Swapping residues in an antibody against a Crossiella DUF7336 protein

The target, a DUF7336 domain-containing protein from Crossiella: MYVYLLWHTSHLGGRDEKLLGVYATRTEAEARVERSRALPGFREEPSGFHIAEYRVNSDQWAEGFLTV

The starting antibody Fv: VH: QVQLVQSGAEVKKPGASVKVSCKASGYTITDYNMHWVRQAPGQGLEWMGYIVAGSDATKYHQNFKDRVTMTRDTSISTAYMELSRLRSDDTAVYYCAREGSSEFLKFLMHYWGQGTTVTVSS VL: DIVMSQSPSSLSASVGDRVTITCKSSQSLFARRNPKNDLAWYQQKPGKSPKLLIYWASNRVSGVPDRFSGSGSGTDFTLTISSLQPEDFATYYCQQDYNGWTFGQGTKLEIK

Backbone model:
Amino acid sequence: MYVYLLWHTSHLGGRDEKLLGVYATRTEAEARVERSRALPGFREEPSGFHIAEYRVNSDQWAEGFLTV
Amino acid sequence: QVQLVQSGAEVKKPGASVKVSCKASGYTITDYNMHWVRQAPGQGLEWMGYIVAGSDATKYHQNFKDRVTMTRDTSISTAYMELSRLRSDDTAVYYCAREGSSEFLKFLMHYWGQGTTVTVSS
Amino acid sequence: DIVMSQSPSSLSASVGDRVTITCKSSQSLFARRNPKNDLAWYQQKPGKSPKLLIYWASNRVSGVPDRFSGSGSGTDFTLTISSLQPEDFATYYCQQDYNGWTFGQGTKLEIK
Repeated sequence: MYVYLLWHTSHLGGRDEKLLGVYATRTEAEARVERSRALPGFREEPSGFHIAEYRVNSDQWAEGFLTV
Repeated sequence: QVQLVQSGAEVKKPGASVKVSCKASGYTITDYNMHWVRQAPGQGLEWMGYIVAGSDATKYHQNFKDRVTMTRDTSISTAYMELSRLRSDDTAVYYCAREGSSEFLKFLMHYWGQGTTVTVSS
Repeated sequence: DIVMSQSPSSLSASVGDRVTITCKSSQSLFARRNPKNDLAWYQQKPGKSPKLLIYWASNRVSGVPDRFSGSGSGTDFTLTISSLQPEDFATYYCQQDYNGWTFGQGTKLEIK
């Protein structure tokens, strides 16, 4: 079972990364992209939309520490 | 097929300006970000800035922000990079580069122009 | 800027050799949206435009031969060519797109 996380990234004012929502299907995430495309903050960087597919109950990290 | 064809080589004096063109074909020029990258002789790649799909918003690297302007003319499917107050160390090959079409290639430079040599000499 | 440092600056190798090029960033390139690293590799042959090979540290762009592989995370990354071919002699650049865009200084791979 998969879920779809919709992200938006902008470089225009420095790095900015937002999670816009979690969707049951890719089609629903794409519909949110289309609804958001003309909105302030998103319309200025339309290449910033990214849909990440995640398997439910699947661990995403190998370990909990950050490399310095 | 996506193709980026740049204007020809330029020879300039210090203090002048240069405007490099990048004619796009095979897609609608406002649908994708366009980056500009330069390479001095024998040196590495240096990112100069980009112009954003749709809105024509720009972001320039700090080293160029006071001297560079990036624009598009959609009527002729052409992007431009203009660099003013040229110095001898602006001698380089200047590339336009478009981001990839798939979402995982956004913000990456997938299609490149052939490069435009700009020589600045007194 | 995030500084990208490549090692070595140049190397000589023979056809069939396995080569490894390293790239270090001044800060972590891990991006939550990927959830991988915002690190790419480019190949540039003399007189030609760069060619994108690897995105997200380890993913090959379609059409790139499988002898090219990328690895690493956080700040330390490598490009490996498992069996060097004549067409692989070029300069290789790493690039971050985590915050802005910065290239490494390049690694020139020459025929021994």

Heavy and light mark the antibody's residues, numbered sequentially along each chain; all others are the target's. The heavy chain covers His11, Leu12 and the stretch from Glu44 to Ile51, which includes a short helix. The light chain meets Arg15 on a loop and Trp7, Glu17 and His50 on strands. All structures and binding effects here are predicted from modelled interfaces, not measured.

Q: If we make heavy E103W, heavy F107H and light R33N, do we lose affinity?

A: Yes, predicted affinity falls. Originally, heavy Glu103 forms a salt bridge with Arg26, light Arg33 forms one with Glu17, and heavy Phe107 rests against Thr9, His11, Glu45, Ser47 and Gly48. The variant cannot be placed reliably, so we cannot tell which loss matters.

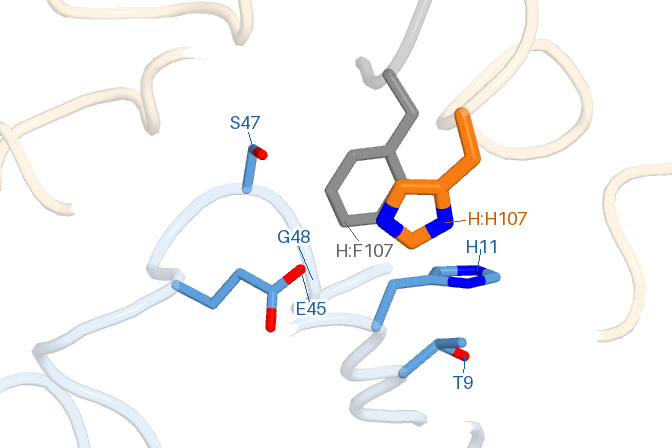
Heavy F107H near Thr9, His11 and Glu45, with the old side chain gray, the new one orange and target residues blue. Here and below, any dashes link polar atoms that lie close in one sampled model; the text goes by what most predictions agree on, which may be fewer bonds.

Q: Is heavy V52A with heavy E103D a downgrade?

A: No, it is a predicted upgrade, and both swaps carry forward. In CDR-H2, heavy Val52 lies against Leu12 and Glu45, whereas alanine only grazes Glu44; neighbouring heavy Ala53 now meets Pro46. In CDR-H3, the shorter heavy Asp103 gives up Arg26 but hydrogen-bonds to His50. Smaller side chains may let these loops settle better, though neither swap is tested alone.

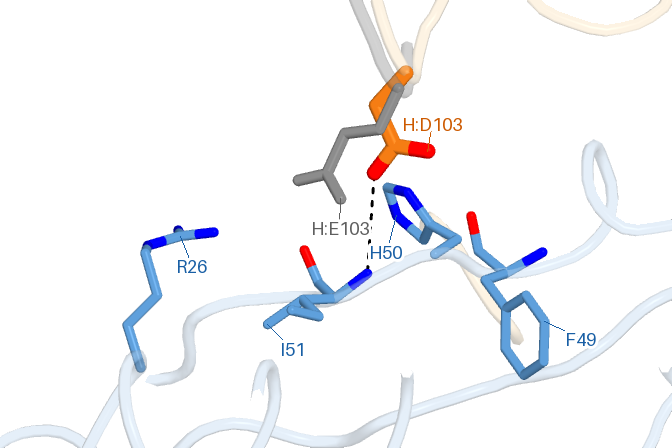
Heavy E103D with Arg26, His50 and Ile51.

Q: Do heavy Y50F and light Y98L do anything to binding?

A: Yes, they greatly weaken predicted binding. Phenylalanine lacks the hydroxyl that heavy Tyr50 offers Glu45, and leucine replaces the ring of light Tyr98 beside Arg15. Either could matter, but no trustworthy pose emerges.

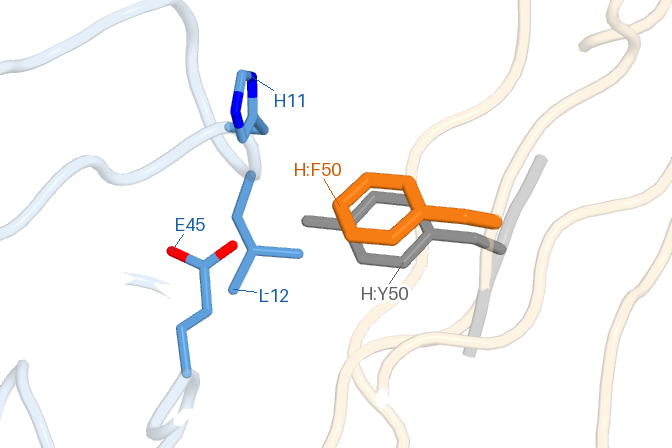
Heavy Y50F with His11, Leu12 and Glu45.

Q: Do heavy Y50N, A52Y and F107Y make a better or a worse binder?

A: A far worse one, by prediction. Heavy Tyr50 loses the ring that covers His11, Leu12 and Glu45, while heavy positions 52 and 107 grow. Lost packing and crowding are plausible, but the new arrangement is too uncertain to say.

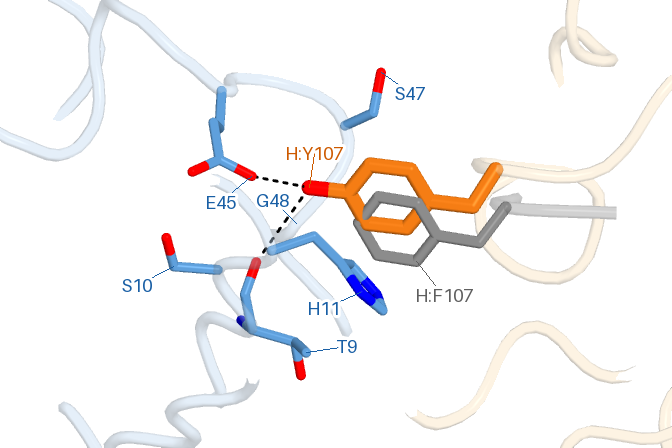
Heavy F107Y with Thr9, His11, Glu45 and Ser47.

Q: Are heavy F104D, light N37G and light N99D likely to hurt the interaction?

A: No, they are predicted to help greatly, and this becomes the best design so far. Heavy Asp104 brushes His50, where phenylalanine has no lasting contact, and light position 37 holds no contact either way. Light Asp99 lies against Arg15 as asparagine does, possibly adding charge attraction. Heavy Lys59 also regains a hydrogen bond to the His11 backbone. These modest changes do not fully explain so large a gain.

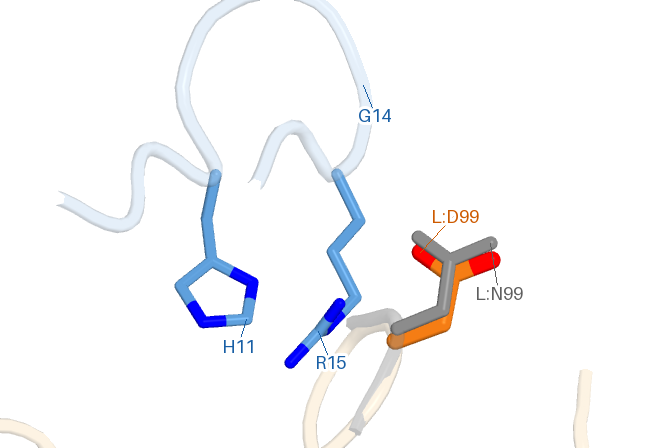
Light N99D with His11, Gly14 and Arg15.

Q: If we make heavy A53P and K106R, do we lose affinity?

A: No, predicted affinity is about the same, and the swaps are not kept. Heavy Pro53 meets Pro46 just as alanine does. Heavy Arg106 adds a hydrogen bond to Ser47, but heavy Asn33 loses its own, so the changes may cancel.

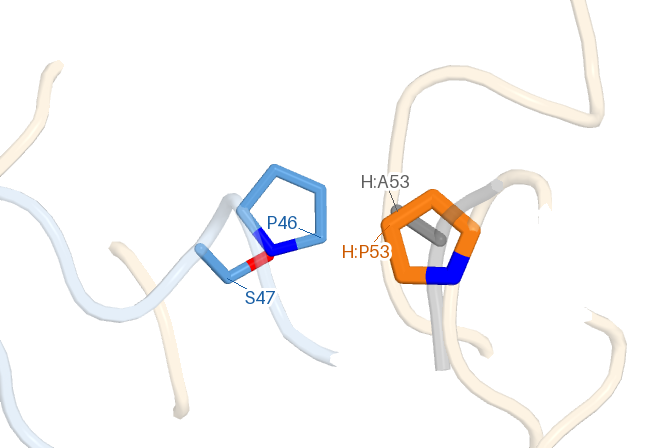
Heavy A53P with Pro46 and Ser47.

Q: Should heavy K59W with light F30M and Y98Q count as a downgrade?

A: Yes, a predicted downgrade. Heavy Trp59 leans on Leu12 but drops lysine's bond to the His11 backbone. Light position 30 moves from Trp61 to Phe65, and light Gln98 trades packing against Arg15 for another hydrogen bond. The new contacts apparently fail to repay the old.

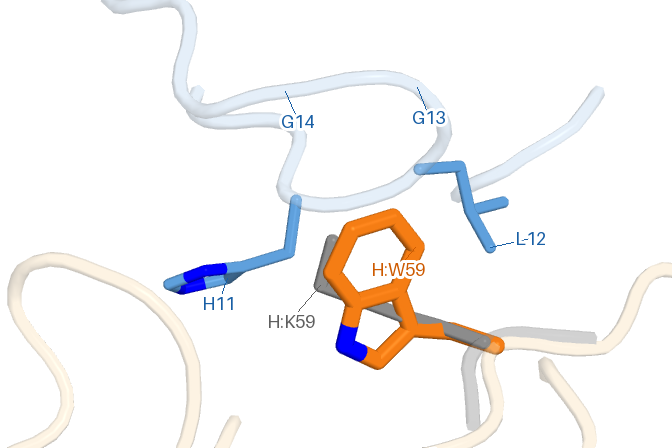
Heavy K59W with His11 and Leu12.

Q: Do heavy Y50S, light F30N and light D38M affect binding at all?

A: Yes, predicted binding weakens sharply. Heavy position 50 lets go of His11, Leu12 and Glu45, light position 30 leaves Trp61, and neutral methionine cannot replace the salt bridge from light Asp38 to Arg15. None of the new residues finds a steady partner.

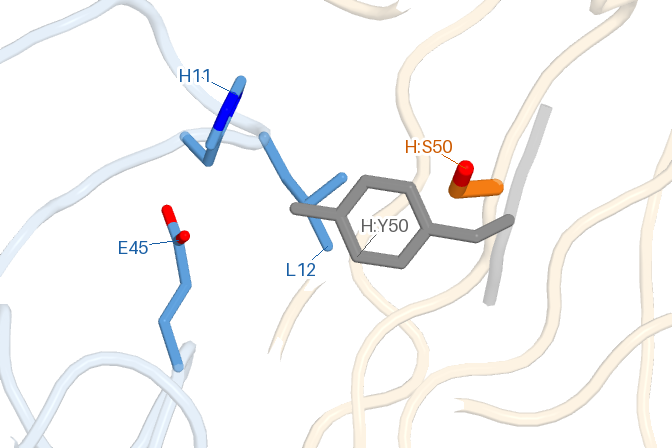
Heavy Y50S with His11, Leu12 and Glu45.

Q: Is the binder better or worse with heavy E99N and D104Q?

A: Worse, the model predicts. Heavy Glu99 hydrogen-bonds to Ser47, which the shorter asparagine scarcely reaches. Heavy Gln104 makes fuller contact with His50, but light Asp38 loses its salt bridge to Arg15. The lost polar contacts may outweigh the extra packing.

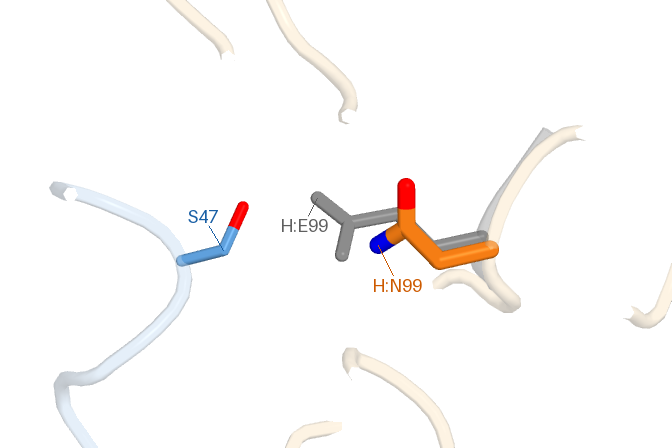
Heavy E99N with Ser47.

Q: Are heavy S55W and D103V likely to hurt?

A: Yes, they are expected to hurt. Heavy Trp55 rests on Arg43 instead of bonding to the Glu44 backbone. Heavy Val103 still touches His50, but its nonpolar side chain cannot make the hydrogen bonds that aspartate now has with His50 and the Ile51 backbone. Both spots seem to suit small polar groups.

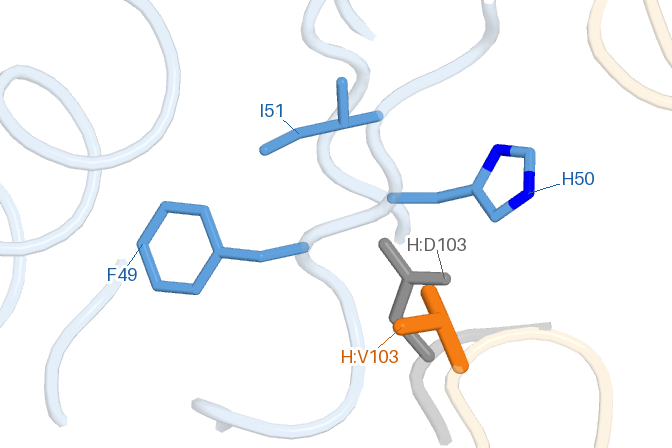
Heavy D103V with Phe49, His50 and Ile51.

Q: If we make heavy F107Y, light R33Y and light D99Y, do we lose affinity?

A: Yes, predicted affinity falls steeply. Heavy Tyr107 gains a hydrogen bond to Glu45 while heavy Tyr50 loses its own, suggesting competition. Light Tyr33 keeps Trp7 and His50 and bonds to Thr9, but loses arginine's backbone bond to Glu17. Light Tyr99 covers Gly14 and Arg15 without offering a negative charge.

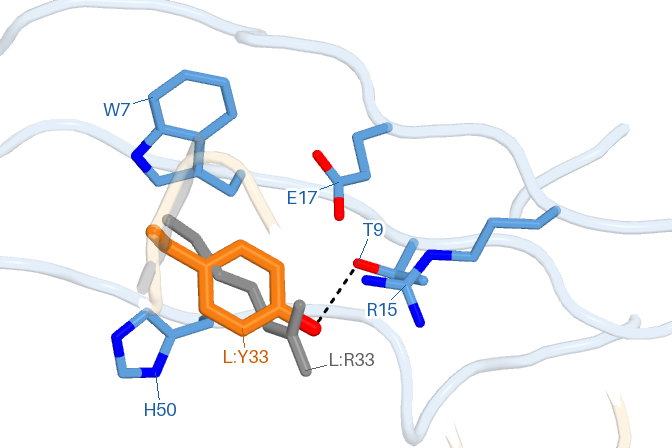
Light R33Y with Trp7, Thr9, Glu17 and His50.

Q: Is heavy D104S with light A31Y and R33M a step down from the best design so far?

A: Yes, a large predicted step down. Heavy Ser104 skims His50 much as aspartate does. Light Tyr31 reaches further than alanine, bonding to Thr9 and pressing on Glu17. Light Met33 keeps Trp7 and His50, yet light positions 32 and 33 both lose their backbone bonds to Glu17. A new salt bridge from light Arg32 to Glu17 apparently cannot compensate.

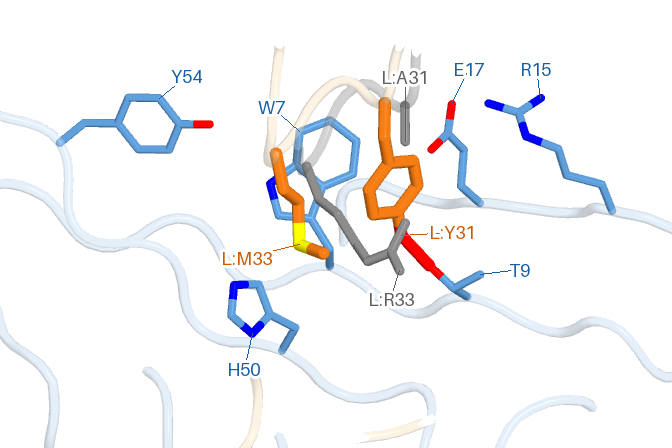
Light R33M and A31Y with Trp7, Thr9, Glu17 and His50.

Q: Does heavy N33F with light D97G and Y98N change binding?

A: Yes, it weakens predicted binding. Heavy Phe33 cannot reproduce asparagine's hydrogen bond to Ser47. Light Gly97 gains a backbone bond to Arg15, while light Asn98 keeps its own but loses tyrosine's packing. Backbone bonds alone may not hold Arg15 as well.

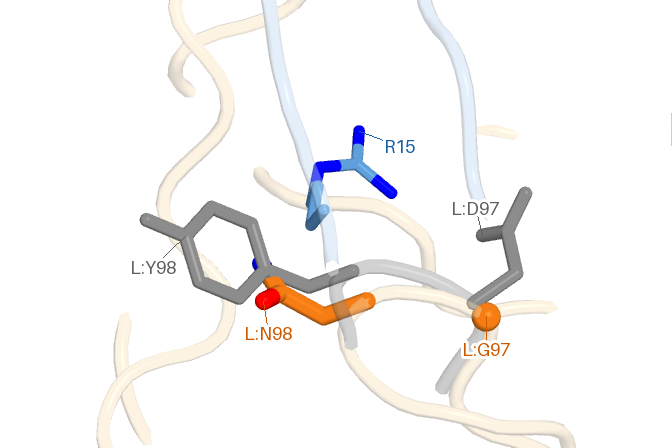
Light Y98N and D97G with Arg15.

Q: Do heavy N33R and light R33W give a better or a worse binder?

A: A much worse one in the prediction. Heavy Arg33 makes only glancing contacts and loses the Ser47 bond. Light Trp33 retains Trp7 and His50 but not the bond to Glu17. Heavy Asp103 also parts from His50, suggesting that the added bulk shifts the pose.

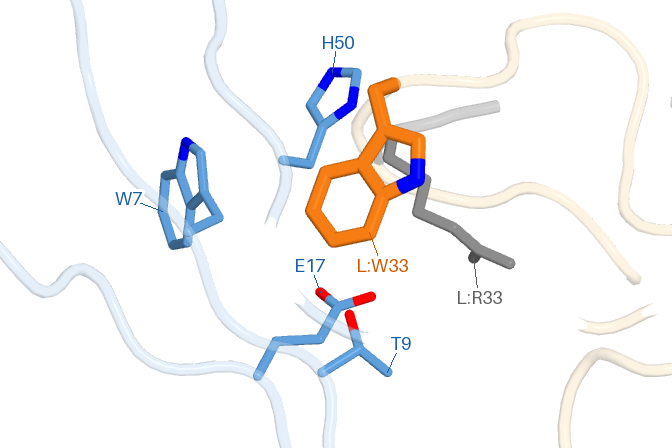
Light R33W with Trp7, Glu17 and His50, the old binder laid onto the new pose.

Q: Would heavy S55W with light A31R and Y98W hurt the interaction?

A: Yes, it is predicted to hurt. Light Arg31 gains a salt bridge to Glu17, but light Arg32 loses its hold there. Heavy Trp55 again trades the Glu44 backbone for Arg43, and light Trp98 touches Arg15 without tyrosine's backbone bond. In this round, larger side chains seem to displace useful hydrogen bonds.

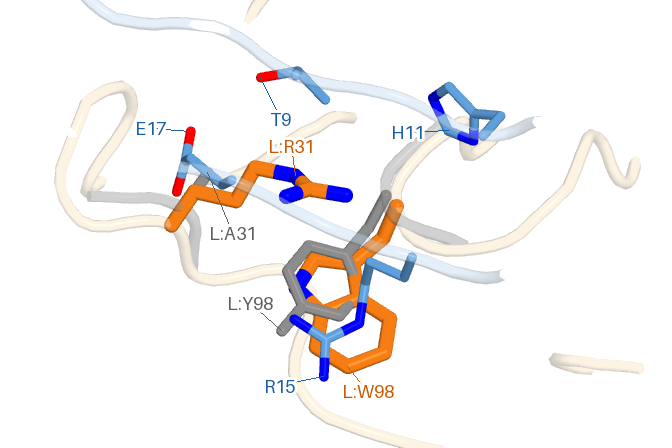
Light A31R and Y98W with Arg15 and Glu17.

The best design overall comes from round five and carries heavy V52A, E103D and F104D with light N37G and N99D. It is predicted to bind far better than the start, with moderate confidence in the modelled interface.

Its sequence: VH: QVQLVQSGAEVKKPGASVKVSCKASGYTITDYNMHWVRQAPGQGLEWMGYIAAGSDATKYHQNFKDRVTMTRDTSISTAYMELSRLRSDDTAVYYCAREGSSDDLKFLMHYWGQGTTVTVSS VL: DIVMSQSPSSLSASVGDRVTITCKSSQSLFARRNPKGDLAWYQQKPGKSPKLLIYWASNRVSGVPDRFSGSGSGTDFTLTISSLQPEDFATYYCQQDYDGWTFGQGTKLEIK

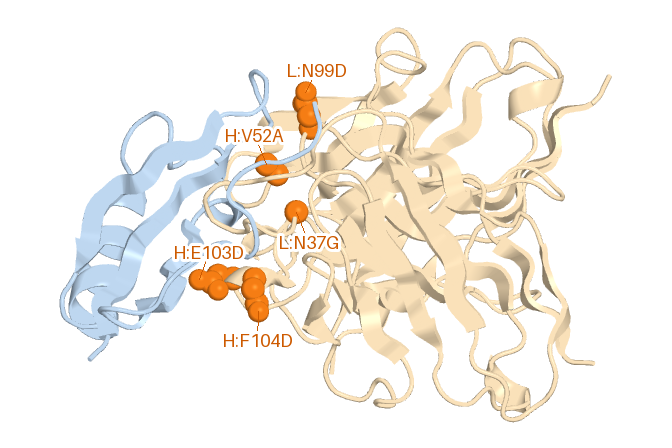
The whole final complex, with the target pale blue, the binder pale orange and side chains that differ from the start as orange spheres.

The predictions favor aromatic packing around His11 and Glu45, supplied by heavy Phe107 and heavy Tyr50, whose hydroxyl bonds to Glu45. Around these rings they favor polar partners: heavy Asn33 and Glu99 for Ser47, heavy Ser55 and Lys59 for the target's backbone, and heavy Asp103 for His50. Arg15 is best served by acidic light Asp38 and Asp99 alongside aromatic light Tyr98, while light Arg32 and Arg33 cover Trp7 and hold Glu17 through their backbones.

The predictions disfavor designs that replace heavy Tyr50, light Arg33 or light Tyr98, or that trade small hydrogen-bonding residues for bulky ones. Because every round combines swaps, these preferences are inferences about each position.